Student: The target is a response regulatory domain-containing protein from unclassified Elusimicrobiota, with this sequence: MKKYRILIVDDERPLAQMTCINFPTDRFLVTPCFSGADALEETRKQRPDLIILDIIMPGMDGWEVLLKLKSDPKTSSIPVIMCTAKDGLADVEKSFHYGAQAYAIKPVVFKKLLSKVAAILDIEGLLTEQ

The starting design is a 90-residue minibinder: SDEERKIIVAYLKVYIKKVVKAVEKNGGDAANEYLQQLLSNIDSSLDNLKENGTKDDMRTILDRLERYKREFGIDVFDRLIEKLRRFLAE

Folding the sequences together gives this model.
Amino acid sequence: MKKYRILIVDDERPLAQMTCINFPTDRFLVTPCFSGADALEETRKQRPDLIILDIIMPGMDGWEVLLKLKSDPKTSSIPVIMCTAKDGLADVEKSFHYGAQAYAIKPVVFKKLLSKVAAILDIEGLLTEQ
Amino acid sequence: SDEERKIIVAYLKVYIKKVVKAVEKNGGDAANEYLQQLLSNIDSSLDNLKENGTKDDMRTILDRLERYKREFGIDVFDRLIEKLRRFLAE
Repeated sequence: MKKYRILIVDDERPLAQMTCINFPTDRFLVTPCFSGADALEETRKQRPDLIILDIIMPGMDGWEVLLKLKSDPKTSSIPVIMCTAKDGLADVEKSFHYGAQAYAIKPVVFKKLLSKVAAILDIEGLLTEQ
Repeated sequence: SDEERKIIVAYLKVYIKKVVKAVEKNGGDAANEYLQQLLSNIDSSLDNLKENGTKDDMRTILDRLERYKREFGIDVFDRLIEKLRRFLAE
């Protein structure tokens, strides 16, 4: 049975970890990263099927991570969901301009996030037995 | 598990602090959708804490909510405080 690799990038460690434990372990292998630099390294080490990427992080922010991922042919095809502020219409436009696949509005609601992941990865039957 | 329990407690502490910051910045207005979603996320995580945590964990979170309510004069935590008191009373 195939499990999908998800990378969660958020410098707020408890938030990244909580998101990871919410994913069903029968369908997903979910890894947290707590910095933009670590996210790029982990992506090259173990290529994820999808990245969930917070924008606001110290040092290398989510925009820099997104641009680096999309400028490298080895990682440019990895879909990225950007986590944005509620009133971030400019951030939504910027996300798509830089090649993100979707966005999630903070504070993140896990069921909505999982629904976006399923749609992007074309995962059928998350509530249906295989 | 003990690791998941610690993650839930740490998550709750982060979100409680985010509520305090939101109230300090914009007040405790019930129409504030961002504030209400933060509170809703805390509320859901309290259910998880009841299933996977200990009474000591719940008391730690309750004490924190009560201290913030007193210190900042914040009423937005009232429903969460009542919920935790109910959980502790069984």

How does it sit?

Tutor: Binder helix 1 lies against the target's helical residues Pro14, Leu15, Gln17, Met18 and Ile21, with a salt bridge from binder Lys18 to target Glu12. Helix 2 meets target Lys86 and the loop from Pro107 to Val109. Structures and binding outcomes here are a computer model's estimates, not measurements.

Student: Which way does Y11I move binding?

Tutor: Predicted binding deteriorates sharply. Binder Tyr11 rests on target Leu15 and Met18, whereas the isoleucine variant has no reliable placement. A shorter, branched side chain probably cannot cover that nonpolar patch.

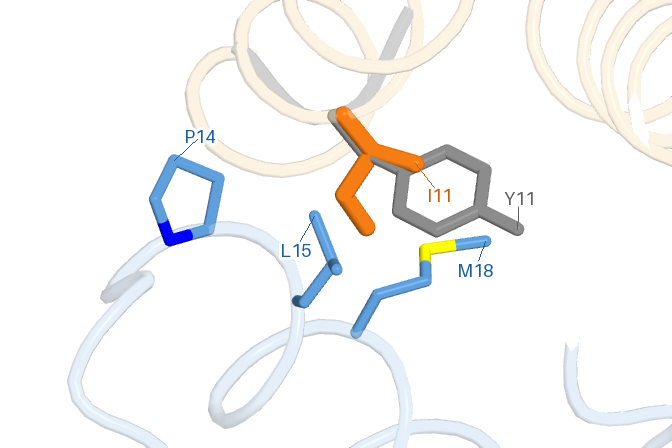
Y11I overlaid on the parent's pose near target Pro14, Leu15 and Met18, with the old side chain gray, the new one orange and target residues blue. These views use one predicted model apiece and draw its polar contacts as dashes; the description keeps to bonds found in a majority of the models.

Student: How would you sum up I7L?

Tutor: Greatly reduced binding is predicted. Binder Ile7 fits against target Gln17, Met18 and Ile21, and with leucine the model finds no convincing complex. Both are equally large and hydrophobic, so branching presumably matters.

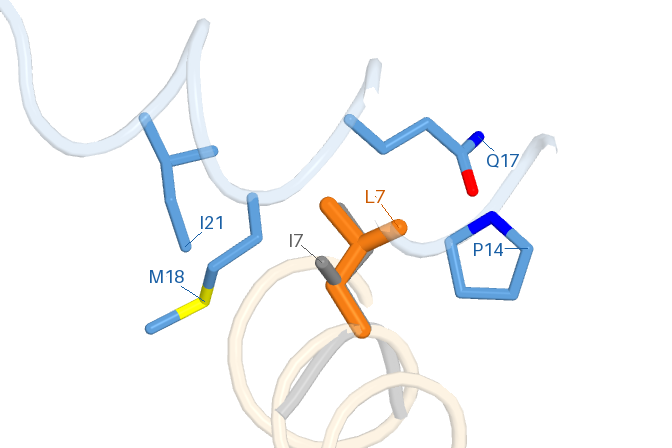
I7L overlaid on the parent's pose near target Pro14, Gln17, Met18 and Ile21.

Student: Is A10F a stronger or weaker candidate?

Tutor: Much weaker, the model suggests. Binder Ala10 touches target Pro14, and phenylalanine leaves the docking uncertain. There may be no room for a ring.

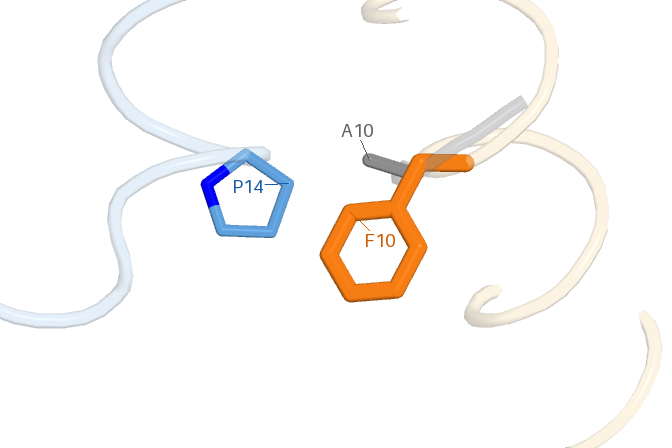
A10F beside target Pro14.

Student: Does A10V favour binding or disfavour it?

Tutor: It strongly disfavours predicted binding. Valine also gives no dependable pose, so even modest extra hydrocarbon facing target Pro14 seems hard to accommodate.

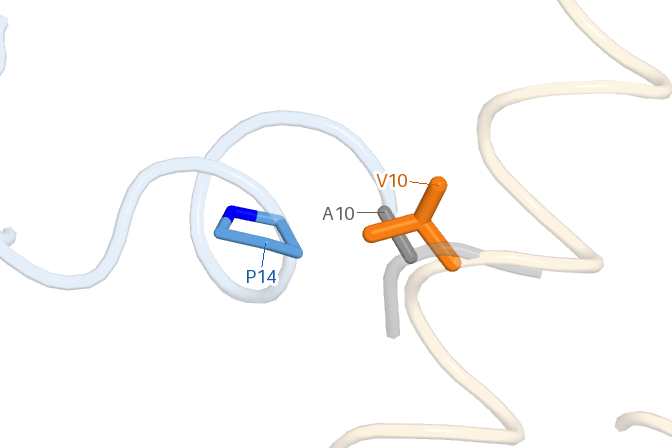
A10V beside target Pro14.

Student: What's the likely effect of Y34R?

Tutor: A large predicted loss. Tyr34, on binder helix 2, leans on target Pro107, and the arginine variant cannot be placed confidently. Aromatic rings stack well on proline, which a flexible, charged chain may not imitate.

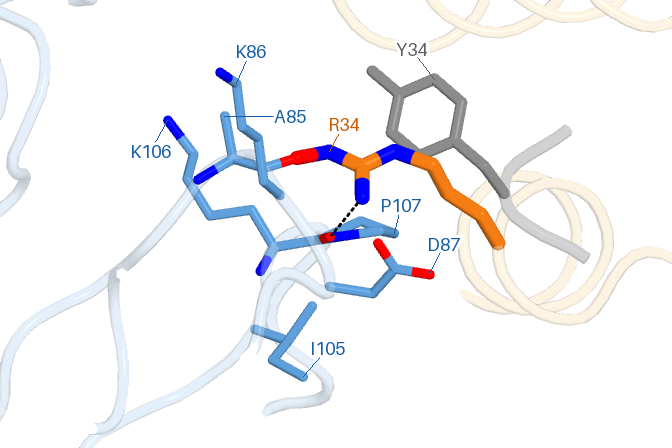
Y34R with target Ala85, Lys86, Asp87, Ile105, Lys106 and Pro107.

Student: Does E4Q shift binding either way?

Tutor: Predicted binding hardly moves. Glutamate and glutamine at binder position 4 both touch target Ile21, so the negative charge appears unnecessary.

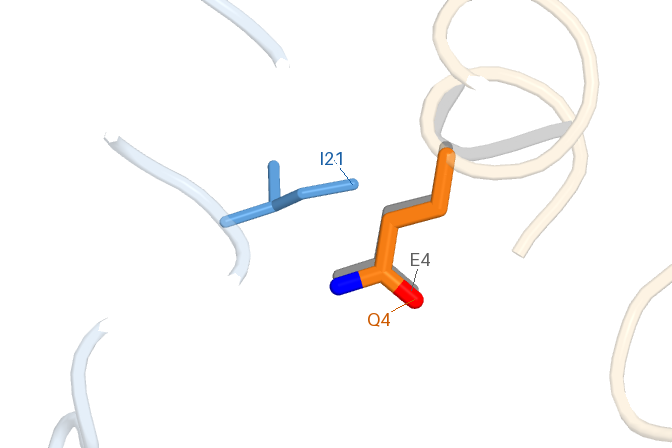
E4Q beside target Ile21.

Student: What is the consequence of Y34M?

Tutor: Much reduced binding in the model, with no trustworthy pose. Methionine is hydrophobic but has no flat face, again suggesting that target Pro107 suits a ring.

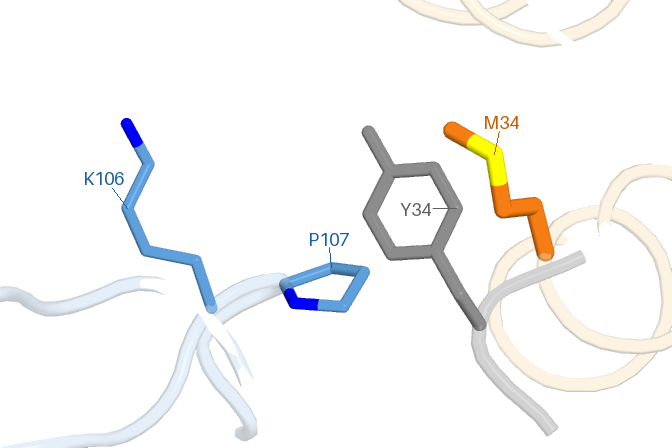
Y34M overlaid on the parent's pose near target Lys106 and Pro107.

Student: Would N48K be stronger or weaker?

Tutor: Stronger, by prediction, and it becomes the parent. Asn48, on binder helix 2, only grazes target Met18. Lysine lies against it and hydrogen-bonds to target Asn22, while binder Ile8 picks up target Ile21. Lysine's longer reach plausibly explains the gain.

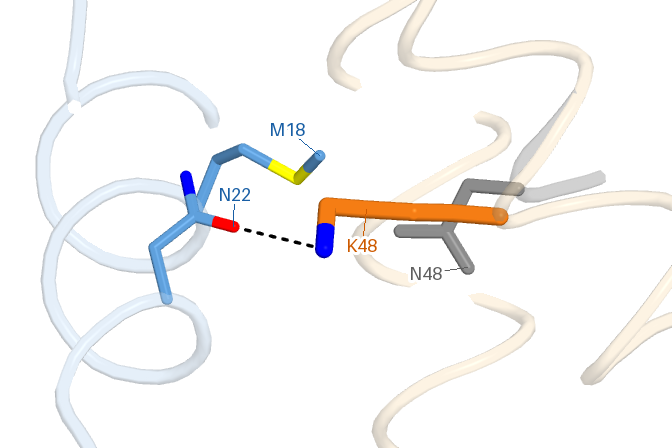
N48K with target Met18 and Asn22.

Student: Does A10T+F87H favour binding?

Tutor: The model disfavours it. Binder Thr10 still meets target Pro14, and position 87, on helix 4, has no lasting target contact with either residue. Binder Lys18 gains target Leu15, but the Ile8 contact with target Ile21 and the Lys48 hydrogen bond go. Neither swap can be blamed separately.

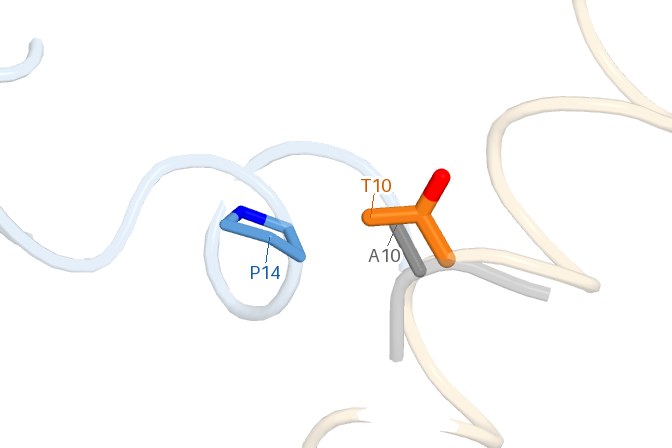
A10T, from A10T+F87H, beside target Pro14.

Student: What should I expect from E82A?

Tutor: No real change in predicted binding. Binder position 82, on helix 4, stays clear of the target either way. Binder Ile8 loses target Ile21 at no evident cost.

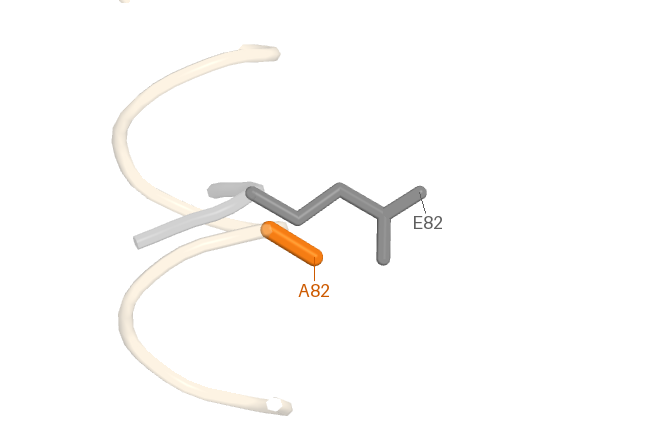
E82A, with no target residue close enough to draw.

Student: Which direction does A10T+T60E take?

Tutor: Modelled binding deteriorates badly. Binder Thr10 keeps target Pro14, and neither residue at position 60, on helix 3, steadily touches the target. Yet binder Ile7, Ile8 and Val14 lose target Met18, Ile21 and Leu15 respectively. Helix 1 may sit less snugly, though which swap causes that is unclear.

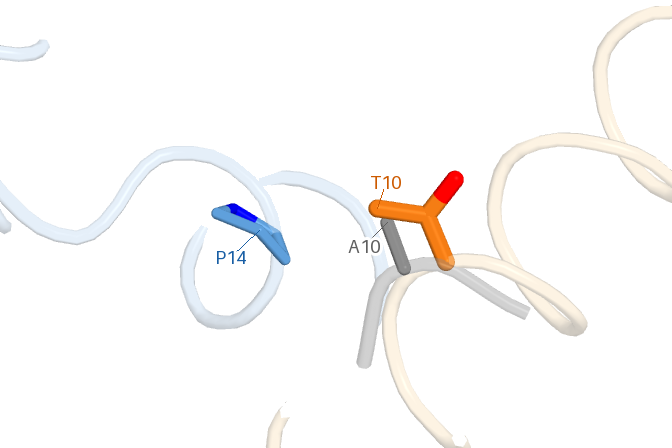
A10T, from A10T+T60E, beside target Pro14.

Student: Can you summarise E4R+A10T?

Tutor: Enhanced binding is predicted, making this the parent. Binder Arg4 and Thr10 retain target Ile21 and Pro14. Binder Tyr11 gains target Phe110, and Tyr15 now touches and hydrogen-bonds to target Glu12. Meanwhile binder Ile7 loses target Met18, and Val14 loses Pro14 and Leu15. The helix may have settled differently, but neither swap earns individual credit, and the contacts don't explain why threonine is tolerated here when valine earlier is not.

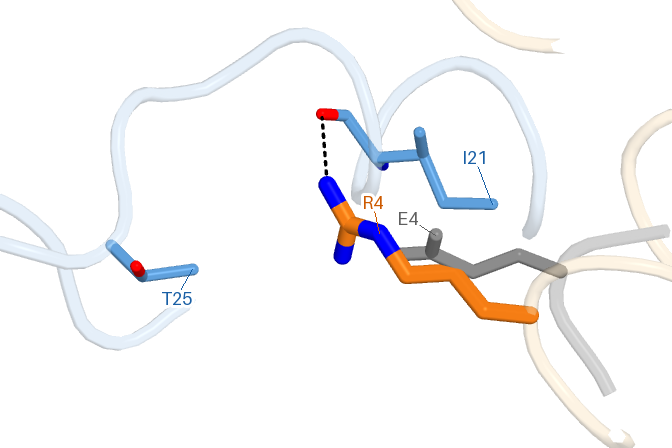
E4R, from E4R+A10T, with target Ile21 and Thr25.

Student: Is R4I stronger or weaker than that parent?

Tutor: It seems equivalent in the model, so Arg4 stays. Isoleucine only brushes target Ile21, and binder Lys48 loses a contact it has with that residue in the parent. Arginine's charge looks dispensable too.

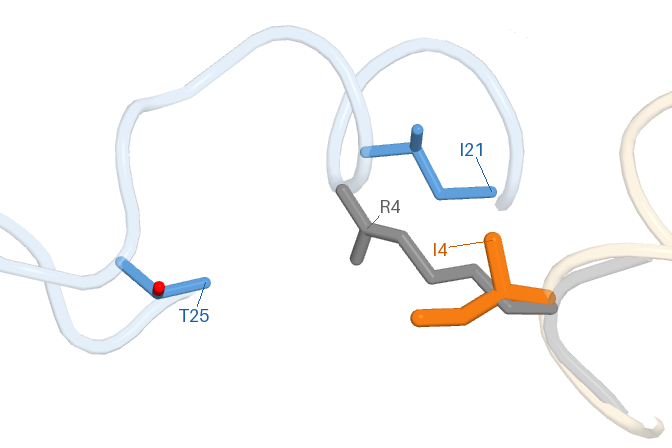
R4I with target Ile21 and Thr25.

Student: Does Q37A favour or disfavour binding?

Tutor: It favours predicted binding and is carried forward. Gln37, on binder helix 2, touches target Pro107 and Val109, while alanine keeps only Pro107. The contacts alone don't explain the gain. Alanine may stabilise the helix or spare a polar group from lying against a nonpolar surface.

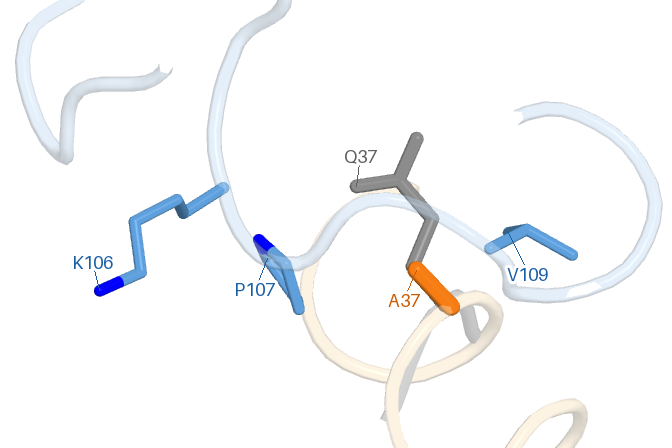
Q37A with target Lys106, Pro107 and Val109.

Student: What's the likely effect of N41D?

Tutor: A large loss in modelled binding. In the parent, binder Asn41 hydrogen-bonds to the backbone of target Val108 and Phe110 and nestles against Val109 and Phe110. Aspartate merely skims Val108. Binder Tyr11 trades target Phe110 for Pro14, and Lys48 loses Ile21. Asparagine can both donate and accept hydrogen bonds, so losing the donor and adding a charge probably undoes this anchor.

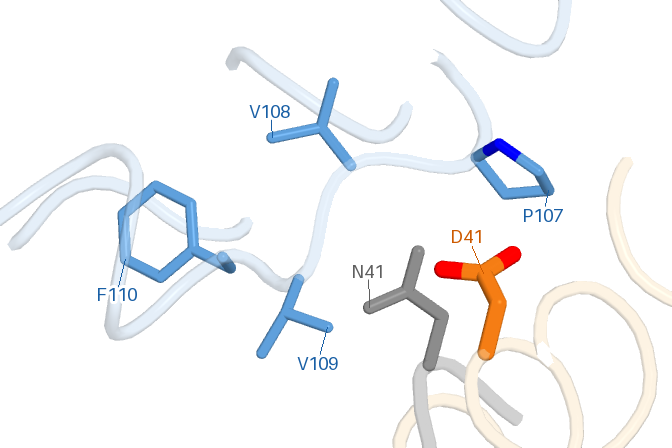
N41D with target Pro107, Val108, Val109 and Phe110.

Student: Which way does Y15E move things?

Tutor: Neither way, by prediction, and the parent stays. Binder Tyr15 touches target Leu15 and hydrogen-bonds to Glu12, whereas glutamate sets a like charge beside Glu12. Binder Ile8 loses target Ile21, while Arg4 gains a hydrogen bond to its backbone. That might compensate, but the contacts leave the tolerance largely unexplained.

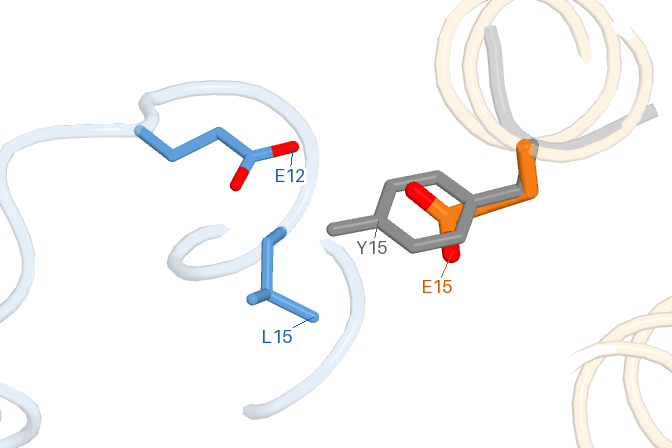
Y15E with target Glu12 and Leu15.

Student: And the consequence of Y11M+Y34N?

Tutor: Greatly reduced predicted binding, with no credible pose. The swaps remove binder Tyr11 from target Leu15, Met18 and Phe110, and Tyr34 from Pro107. Their effects cannot be separated, though the result fits the earlier single swaps at both positions.

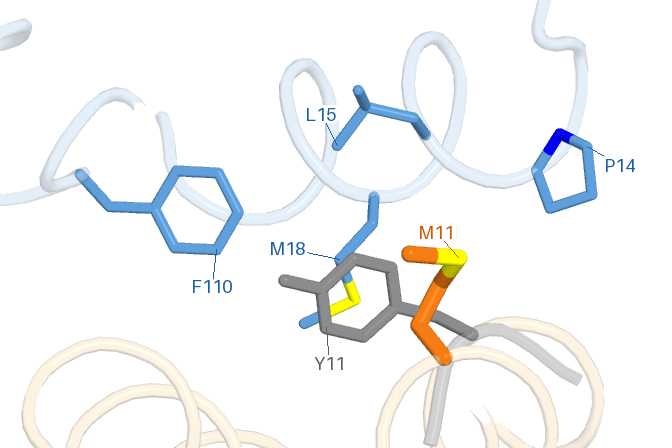
Y11M, from Y11M+Y34N, with target Pro14, Leu15, Met18 and Phe110.

Student: Which design comes out best overall?

Tutor: The one carrying E4R+A10T+Q37A+N48K, with a confidently modelled interface and far better predicted binding than the start. Its sequence is: SDERRKIIVTYLKVYIKKVVKAVEKNGGDAANEYLQALLSNIDSSLDKLKENGTKDDMRTILDRLERYKREFGIDVFDRLIEKLRRFLAE

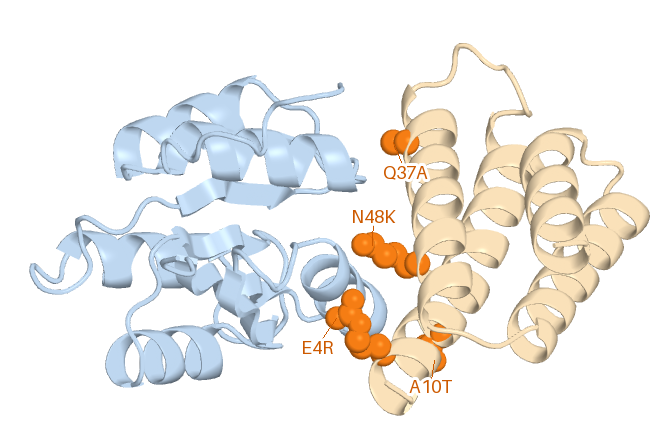
The final complex, with the target pale blue, the binder pale orange and side chains that differ from the start as orange spheres.

Student: So what does this target want from a binder?

Tutor: The predictions favour close-fitting nonpolar contacts and a neutral backbone anchor. On binder helix 1, that means Ile7 against target Gln17 and Ile21, and Tyr11 across Leu15, Met18 and Phe110. Position 10, facing target Pro14, suits alanine, or threonine in the right company.

On helix 2, they favour Tyr34 and a small Ala37 on target Pro107, with Asn41's amide bonded to the backbone of Val108 and Phe110. They also favour the long Lys48, which in the final design lies on target Met18 and Ile21 without its earlier bond to Asn22.

Binder positions 4, 15 and 82 tolerate the single swaps tried. The predictions argue against leucine at 7, valine or phenylalanine at 10, aspartate at 41, and giving up the ring at 11 or 34.